# Side-chain replacements in a minibinder for a bacterial tyrosine recombinase

The target was a bacterial protein containing a tyrosine recombinase domain, a fold known for cutting and rejoining DNA. The sequence used may cover only one domain of the protein. The binding site combined helical surface with neighboring loops, and the design facing it was a 69-residue minibinder.

Target sequence: MKERKHLSEQEVHSLISSLPDSINHIRNQCLIAVCFSHGLRASELTGLMLSDVNMDEKTIHITRLKNGLSTNQPLQSLEYQLLIQWLEQRNTSVHYAEPWLFLSRKGGRLSRQQIFRIIRDSGLSADLNIAAHPHMLRHACGYALADRGTDTRLIQDYLGHRNIQHTVLYTASNVARFRSIKL

Starting binder: QPLTPAQREERTRLFLRAMRGPRTYHIAKRRLREAGGNDPELRREYERAKRDMVEAVGAFRAFIASLSQ

Computed backbone of the complex, before any changes:
Amino acid sequence: MKERKHLSEQEVHSLISSLPDSINHIRNQCLIAVCFSHGLRASELTGLMLSDVNMDEKTIHITRLKNGLSTNQPLQSLEYQLLIQWLEQRNTSVHYAEPWLFLSRKGGRLSRQQIFRIIRDSGLSADLNIAAHPHMLRHACGYALADRGTDTRLIQDYLGHRNIQHTVLYTASNVARFRSIKL
Amino acid sequence: QPLTPAQREERTRLFLRAMRGPRTYHIAKRRLREAGGNDPELRREYERAKRDMVEAVGAFRAFIASLSQ
């Protein structure tokens, strides 16, 4: 872990905005936004189901794998707008009754390999100096929460960490956390 | 062509209905499967949820199609 391990929030927005026009453009924008907003691993992203998303309540159920803490989380503003666009497109497909939130062109569950390719290709389209991959989006989520002064325990629960040491990495370099300290 | 305020409200209403349908259907399907597939009350709920989903998504698709003409 001595190489660059996360994207800035601005770089995440660049991934989303720089995606090339394609039949999958809106799906891929939504996928990246959801991955960042909830700090998902690739396997957790491919496992998202329609039943996990409540568009009325603006919530999403995040099932964490490997004994992680599963949670219900609010949908973020950009993510919600992209979900509306994707789900409208999805509802006009013959595959609308499939259980998976994100579908391949043929209506199946996206593979982990497809997720890695989508995110890498978006990084190339955004002209980033690094090969983007899903864990960089998950780390970007942790750092963005830390930048907002979010309590370390809340970040740990949100990302489904069982080991607080990962969460401490996101907060250790954040000067903003300490600005409220007055001696 | 921009939607009128009335058309925007109708799209939102139909969209949310079309999202409730598949969600309810998949929940009912999972419950029936987890109970072994033999519970007649859960099977009735599943069949109702499936029918409601098809109707809700169909109404949304028909509305969207009417806007493209």

On the target, the site took in helical residues such as L50, S51, I84, L87, E88, N91 and T92, along with loop residues around M55 and Y96. The binder met it with two helices. Helix 1 reached from the target's E88 across M55 and D56 to S51 and P99, while helix 2 lay along E88, N91, T92, Y96 and A97.

All structures here were computed, and the effect of each replacement was judged from the modelled interface rather than measured. A script chose the replacements, and each trial was built on and compared with the current lead, initially the starting binder.

## Trial 1: R11V/F60R

R11V/F60R sharply decreased predicted affinity. R11, on helix 1, had formed a salt bridge with the target's E88, and valine made no lasting contact. On helix 2, F60 had rested against the target's E88 and N91. The new arginine bridged to E88 in place of that packing, and the binder's F15 also lost touch with the target's L87. Moving the salt bridge to the other helix apparently could not make up for the lost contacts, though the two replacements could not be judged separately.

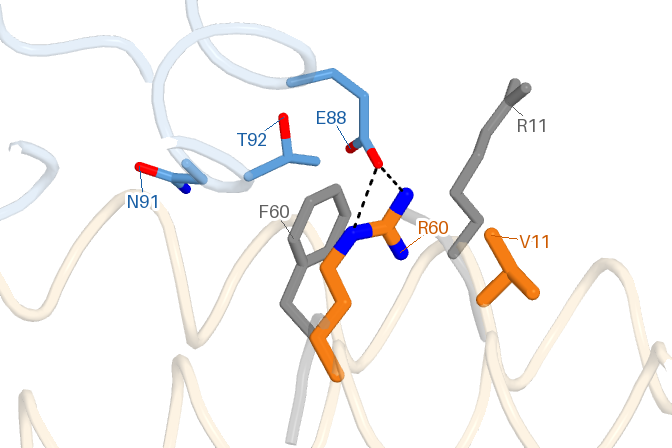
F60R and R11V near the target's E88, N91 and T92, with old side chains in gray, new ones in orange and target residues in blue. In every panel, a dashed line is a polar contact in that particular model; the text goes by what most predictions agree on, which may be fewer bonds.

## Trial 2: R23K/F60I

The R23K/F60I variant was a far poorer predicted binder, and it could not be placed reliably on the target. In the current lead, R23 on helix 1 lay against the target's S51 and N54. Lysine kept the charge but lacked arginine's flat guanidinium group, while isoleucine swapped the ring of F60 for a smaller, branched shape. Either could have spoiled the fit.

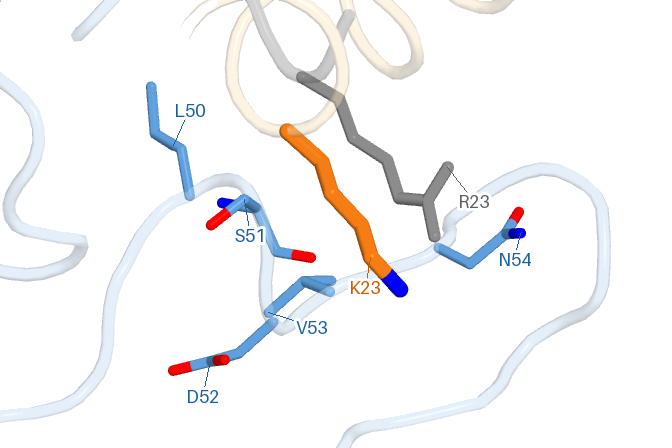
R23K beside target residues L50 to N54, with the variant laid onto the earlier design's pose.

## Trial 3: R61E

R61E came out far behind in the prediction. R61, on helix 2, had hydrogen-bonded to the backbone of the target's N91 and S93 and leaned on N91 and T92. With glutamate there, the binding position became uncertain. Arginine can donate hydrogen bonds to backbone carbonyls and a charged glutamate cannot, which may explain the loss.

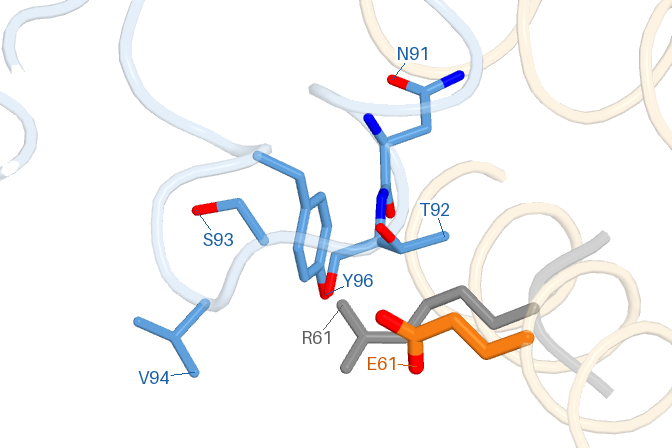
R61E with the target's N91, T92, S93, V94 and Y96.

## Trial 4: R23G

Replacing R23 with glycine was predicted to be highly damaging. Where arginine had covered the target's S51 and N54, glycine only grazed S51. The binder's L16 gained contact with the target's D56, and its P22 with L50 and A97. However, the binder's H26 lost its hydrogen bonds to the backbone of A97 and E98, and F15 left the target's I84. R23 may have helped to seat the whole helix, which glycine's flexibility could also have loosened.

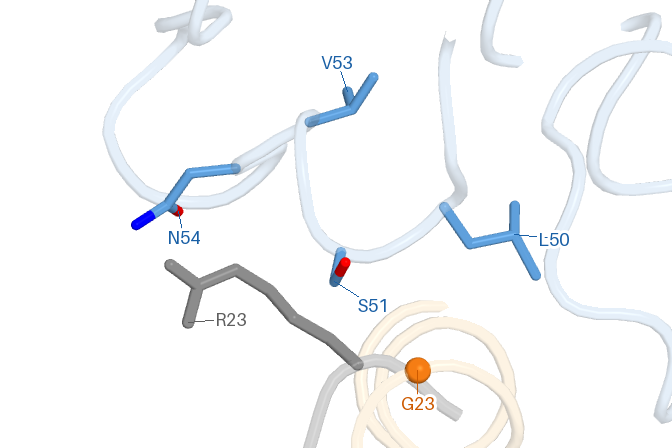
R23G next to the target's L50, S51, V53 and N54.

## Trial 5: V57L/F60L

V57L/F60L underperformed badly in silico, leaving no trustworthy model of the complex. Both positions were on helix 2, where V57 had touched the target's Y96 and F60 had covered E88 and N91. Both stayed hydrophobic, so shape was a likelier problem than polarity, although neither leucine was tested alone.

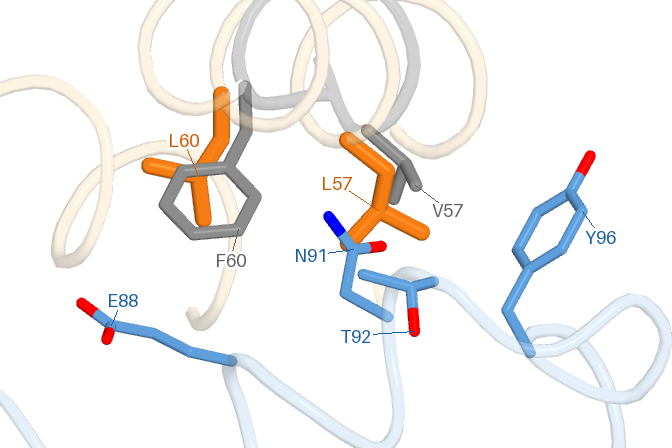
V57L and F60L facing the target's E88, N91, T92 and Y96.

## Trial 6: R23Q

With R23Q, predicted affinity decreased. Glutamine gave up arginine's packing against the target's S51 and N54 and hydrogen-bonded to the backbone of the target's V53 instead. The binder's H26 gained contact with E98, its F60 traded N91 for T92, and its F15 lost L87. The setback was milder than with glycine, but a new hydrogen bond seemed a poor substitute for arginine's broader contact.

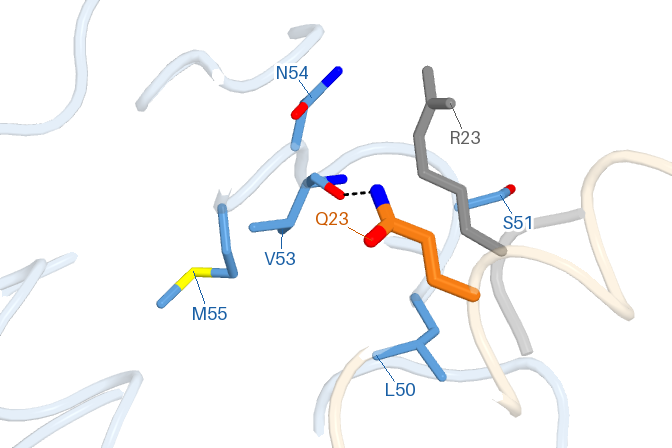
R23Q among the target's L50, S51, V53, N54 and M55.

## Trial 7: H26W/V57M

H26W/V57M made for a poorer predicted binder. H26, on helix 1, had touched the target's P99 and hydrogen-bonded to the backbone of A97 and E98. Tryptophan kept only the P99 contact. Methionine at binder position 57 kept the target's Y96 and added N91, while the binder's P22 and I64 picked up L50 and T92. Against these gains, the binder's R30 lost its hydrogen bond to S51, and its M53 lost Y96. The new packing may have been worth less than the polar contacts that disappeared.

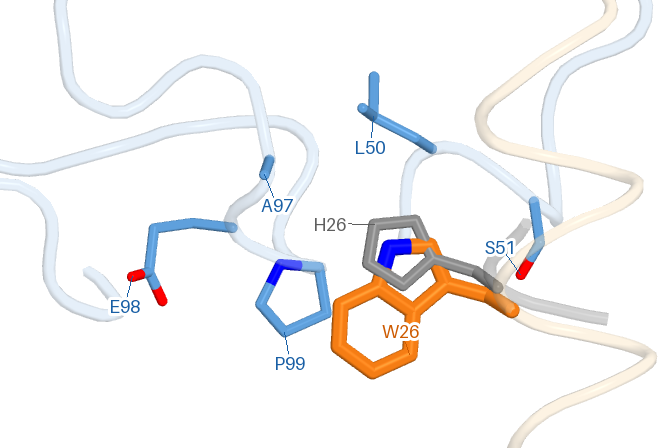
H26W near the target's L50, S51, A97, E98 and P99.

## Trial 8: H26Y

H26Y came out behind the current lead in the prediction. Tyrosine preserved histidine's hydrogen bonds to the target's A97 and E98 backbone, as well as its contact with P99. The differences lay elsewhere: the binder's P22 gained the target's L50, but R30 again lost S51 and M53 again lost Y96. The larger ring may have nudged the binder enough to disturb those contacts.

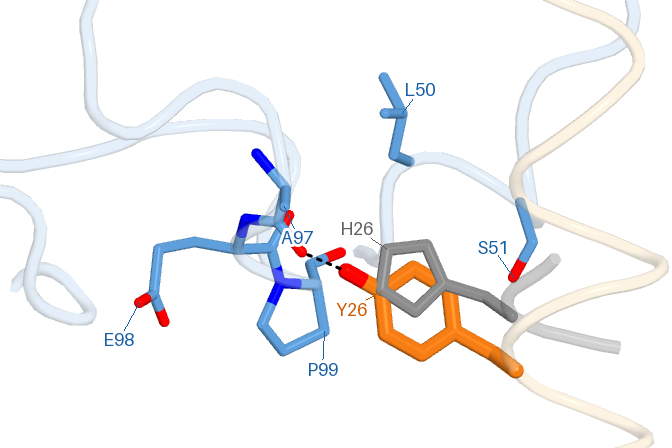
H26Y with the target's A97, E98 and P99, plus L50 and S51.

## Trial 9: R20T/V54W

Predicted affinity fell steeply with R20T/V54W, and no dependable binding arrangement emerged. R20, on helix 1, had lain against the target's D56 and formed a salt bridge with it, which a short, neutral threonine could not do. The binder's V54, on helix 2, had only brushed the target's Y96, and tryptophan added considerable bulk there. Lost charge, crowding or both could have been responsible.

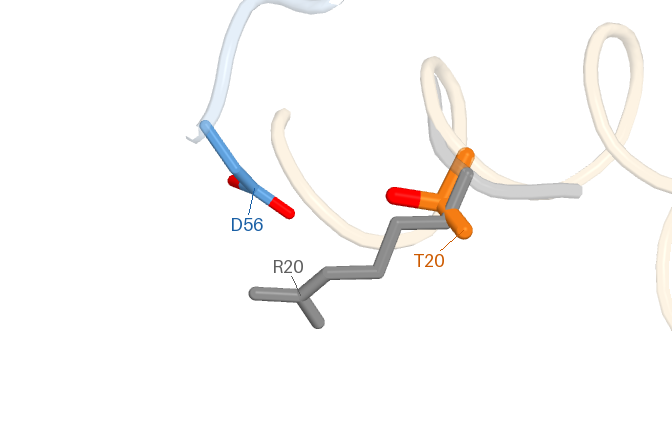
R20T opposite the target's D56.

## Trial 10: R61W

R61W was predicted to be severely damaging, and the variant's position on the target was left in doubt. Tryptophan is large and can donate a hydrogen bond, but it is rigid and uncharged. Together with R61E, this suggested that the target's backbone at N91 and S93 suited arginine's flexible reach and positively charged tip.

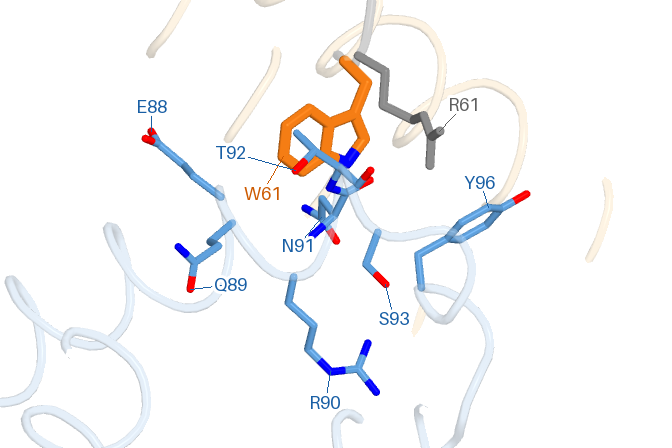
R61W near target residues E88 to S93 and Y96, with the variant overlaid on the earlier design's pose.

## Trial 11: H26G/I27N

The helix 1 pair H26G/I27N underperformed in silico. Glycine lost histidine's contacts with the target's A97, E98 and P99, and asparagine did not maintain even the faint touch of I27 on S51. The binder's P22 gained L50 and its V57 gained N91, but R23 lost N54 and R30 lost its bond to S51. Losing histidine's hold on the loop was a plausible cause, though I27N may have contributed.

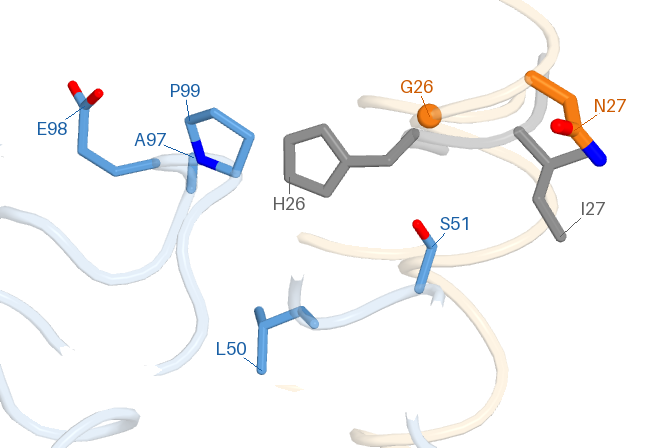
H26G and I27N by the target's L50, S51, A97, E98 and P99.

## Trial 12: R23N

R23N gave a poorer predicted binder. Asparagine still touched the target's S51 but no longer met N54. The binder's L16 and P22 gained the target's D56 and L50, and H26 exchanged its hydrogen bond to E98 for simple packing. Meanwhile, the binder's M19 lost the target's M55, and R30 lost S51. As with glycine and glutamine, a side chain shorter than arginine seemed to unsettle contacts well beyond its own.

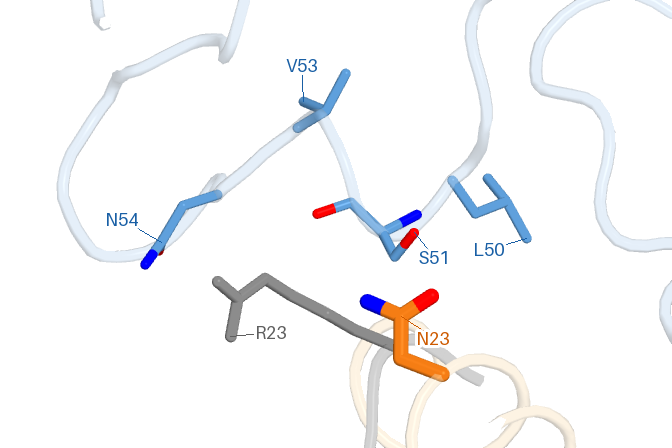
R23N alongside the target's L50, S51, V53 and N54.

## Trial 13: L16Y/H26Y

L16Y/H26Y fell far behind in the prediction, with no convincing placement on the target. L16, on helix 1, had nestled against the target's M55. Because H26Y alone had caused a smaller drop and kept a defined interface, L16Y probably added to the damage. Tyrosine may have been too bulky beside M55.

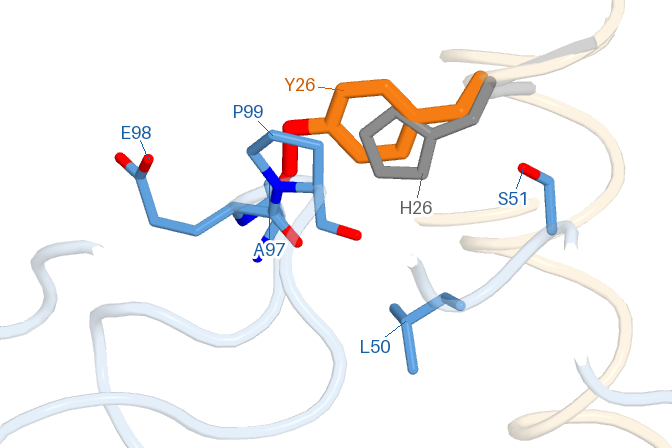
H26Y, one of the paired replacements, near the target's L50, S51, A97, E98 and P99.

## Trial 14: M19Q

M19Q increased predicted affinity and became the current lead. On helix 1, methionine had sat against the target's M55 and L87, and glutamine did the same, with no new hydrogen bond evident. The contacts therefore did not explain the gain. They did show that a polar side chain of similar length could fit against these hydrophobic residues in the model.

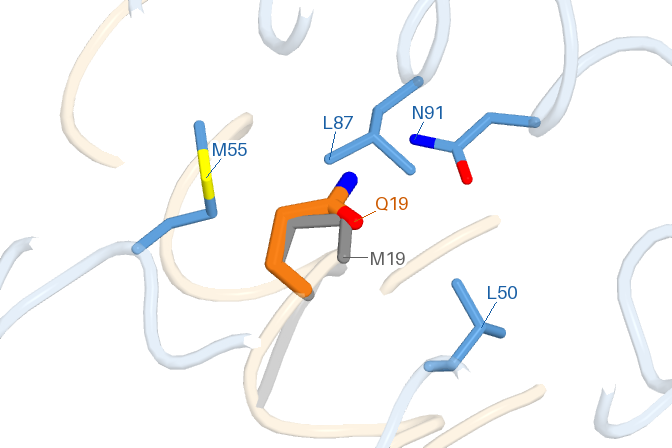
M19Q among the target's L50, M55, L87 and N91.

## Trial 15: M53Q/V57E

Added to the new lead, M53Q/V57E greatly decreased predicted affinity and left the complex poorly defined. On helix 2, the binder's M53 had contacted the target's Y96 and A97, and V57 had contacted Y96. Putting an amide and a negative charge against that largely nonpolar patch probably weakened its packing, though the share of each replacement was unknown.

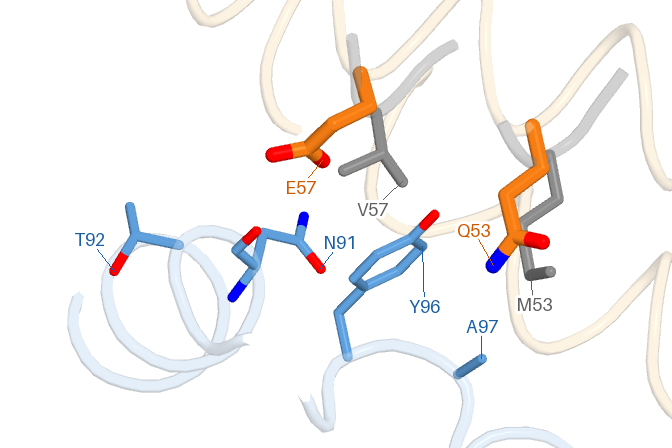
V57E and M53Q facing the target's N91, T92, Y96 and A97.

## Trial 16: R20Y

R20Y underperformed the current lead by a wide margin in silico. Arginine's salt bridge and packing with the target's D56 vanished, and tyrosine found no stable partner. No other contact changes appeared, which pointed to the D56 pairing itself as important. The earlier result with R20T/V54W was consistent with that reading.

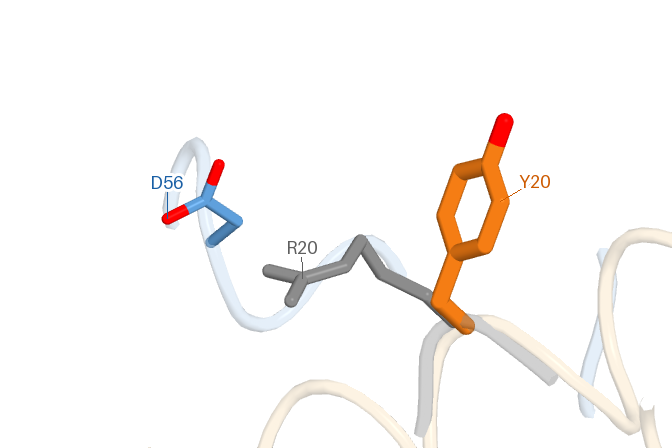
R20Y across from the target's D56.

## Trial 17: T12F

T12F was predicted to be advantageous and was carried forward alongside M19Q. Threonine at this helix 1 position had made no persistent contact with the target. Phenylalanine reached the target's I84, which the binder's F15 already touched. The ring likely extended the hydrophobic interface, and it did so without sacrificing an existing contact.

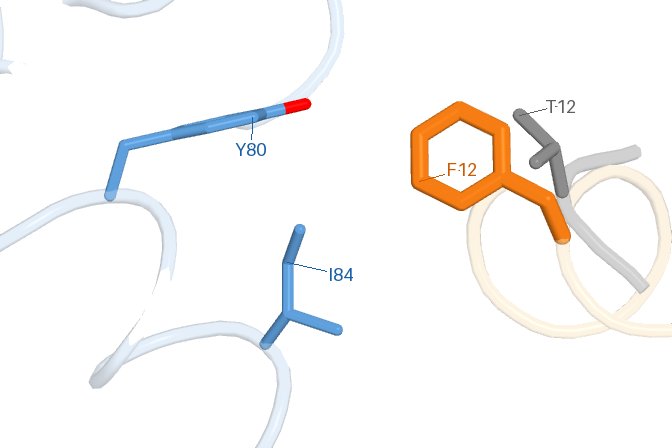
T12F beside the target's Y80 and I84.

## Trial 18: A18S/P22A

A18S/P22A produced a better predicted binder and took over as the current lead. Both helix 1 positions had been only marginally in contact, A18 with the target's N91 and P22 with L50. Serine hydrogen-bonded to N91, and alanine settled against L50. Removing proline also restored a backbone NH, which may have suited the helix. Either replacement, or both, could have supplied the gain.

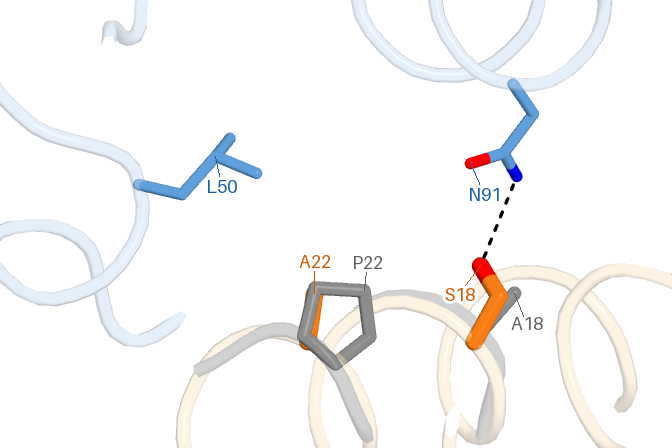
A18S and P22A with the target's L50 and N91.

## The resulting design

The best design overall carried T12F/A18S/M19Q/P22A, all on helix 1. It was a far better predicted binder than the starting design, and its interface was modelled with confidence.

Final binder: QPLTPAQREERFRLFLRSQRGARTYHIAKRRLREAGGNDPELRREYERAKRDMVEAVGAFRAFIASLSQ

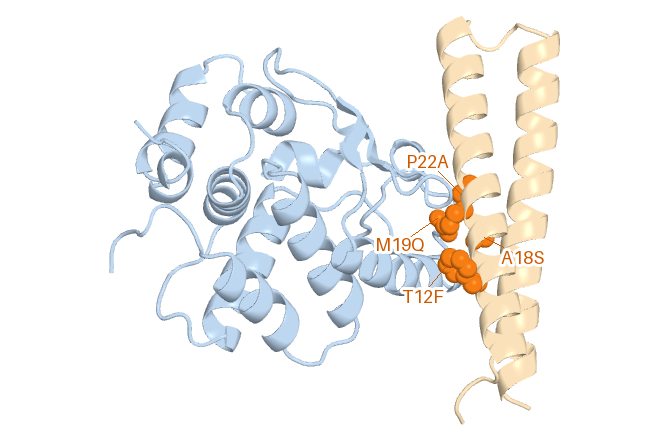
The whole final complex, with the target in pale blue, the binder in pale orange and side chains that differ from the start as orange spheres.

## What the predictions favor against this target

The predictions favor a hydrophobic center surrounded by well-placed polar contacts. On helix 1, phenylalanines at 12 and 15, leucine at 16 and glutamine at 19 together cover the target's M55, I84 and L87. Small residues appear to suit the nearby positions, with serine at 18 bonding to the target's N91 and alanine at 22 meeting L50, although these were only tested together.

Around that center, the clearest preferences are for arginine at binder position 20 to pair with the target's D56, arginine at 23 against S51 and N54, histidine at 26 for the A97 to P99 loop, and arginine at 61 for the backbone from N91 to S93. The binder's R11 and R30 add bonds to the target's E88 and S51, though neither was replaced alone. On helix 2, the evidence from paired replacements favors keeping M53 and V57 against the target's Y96, and F60 against E88 and N91.

The models argue against shortening the binder's R23, removing the positive charge at 20 or 61, enlarging H26 or L16, and making positions 53 and 57 both polar. New contacts were predicted to help when they came from positions that had been doing little, and not when they came at the expense of established ones.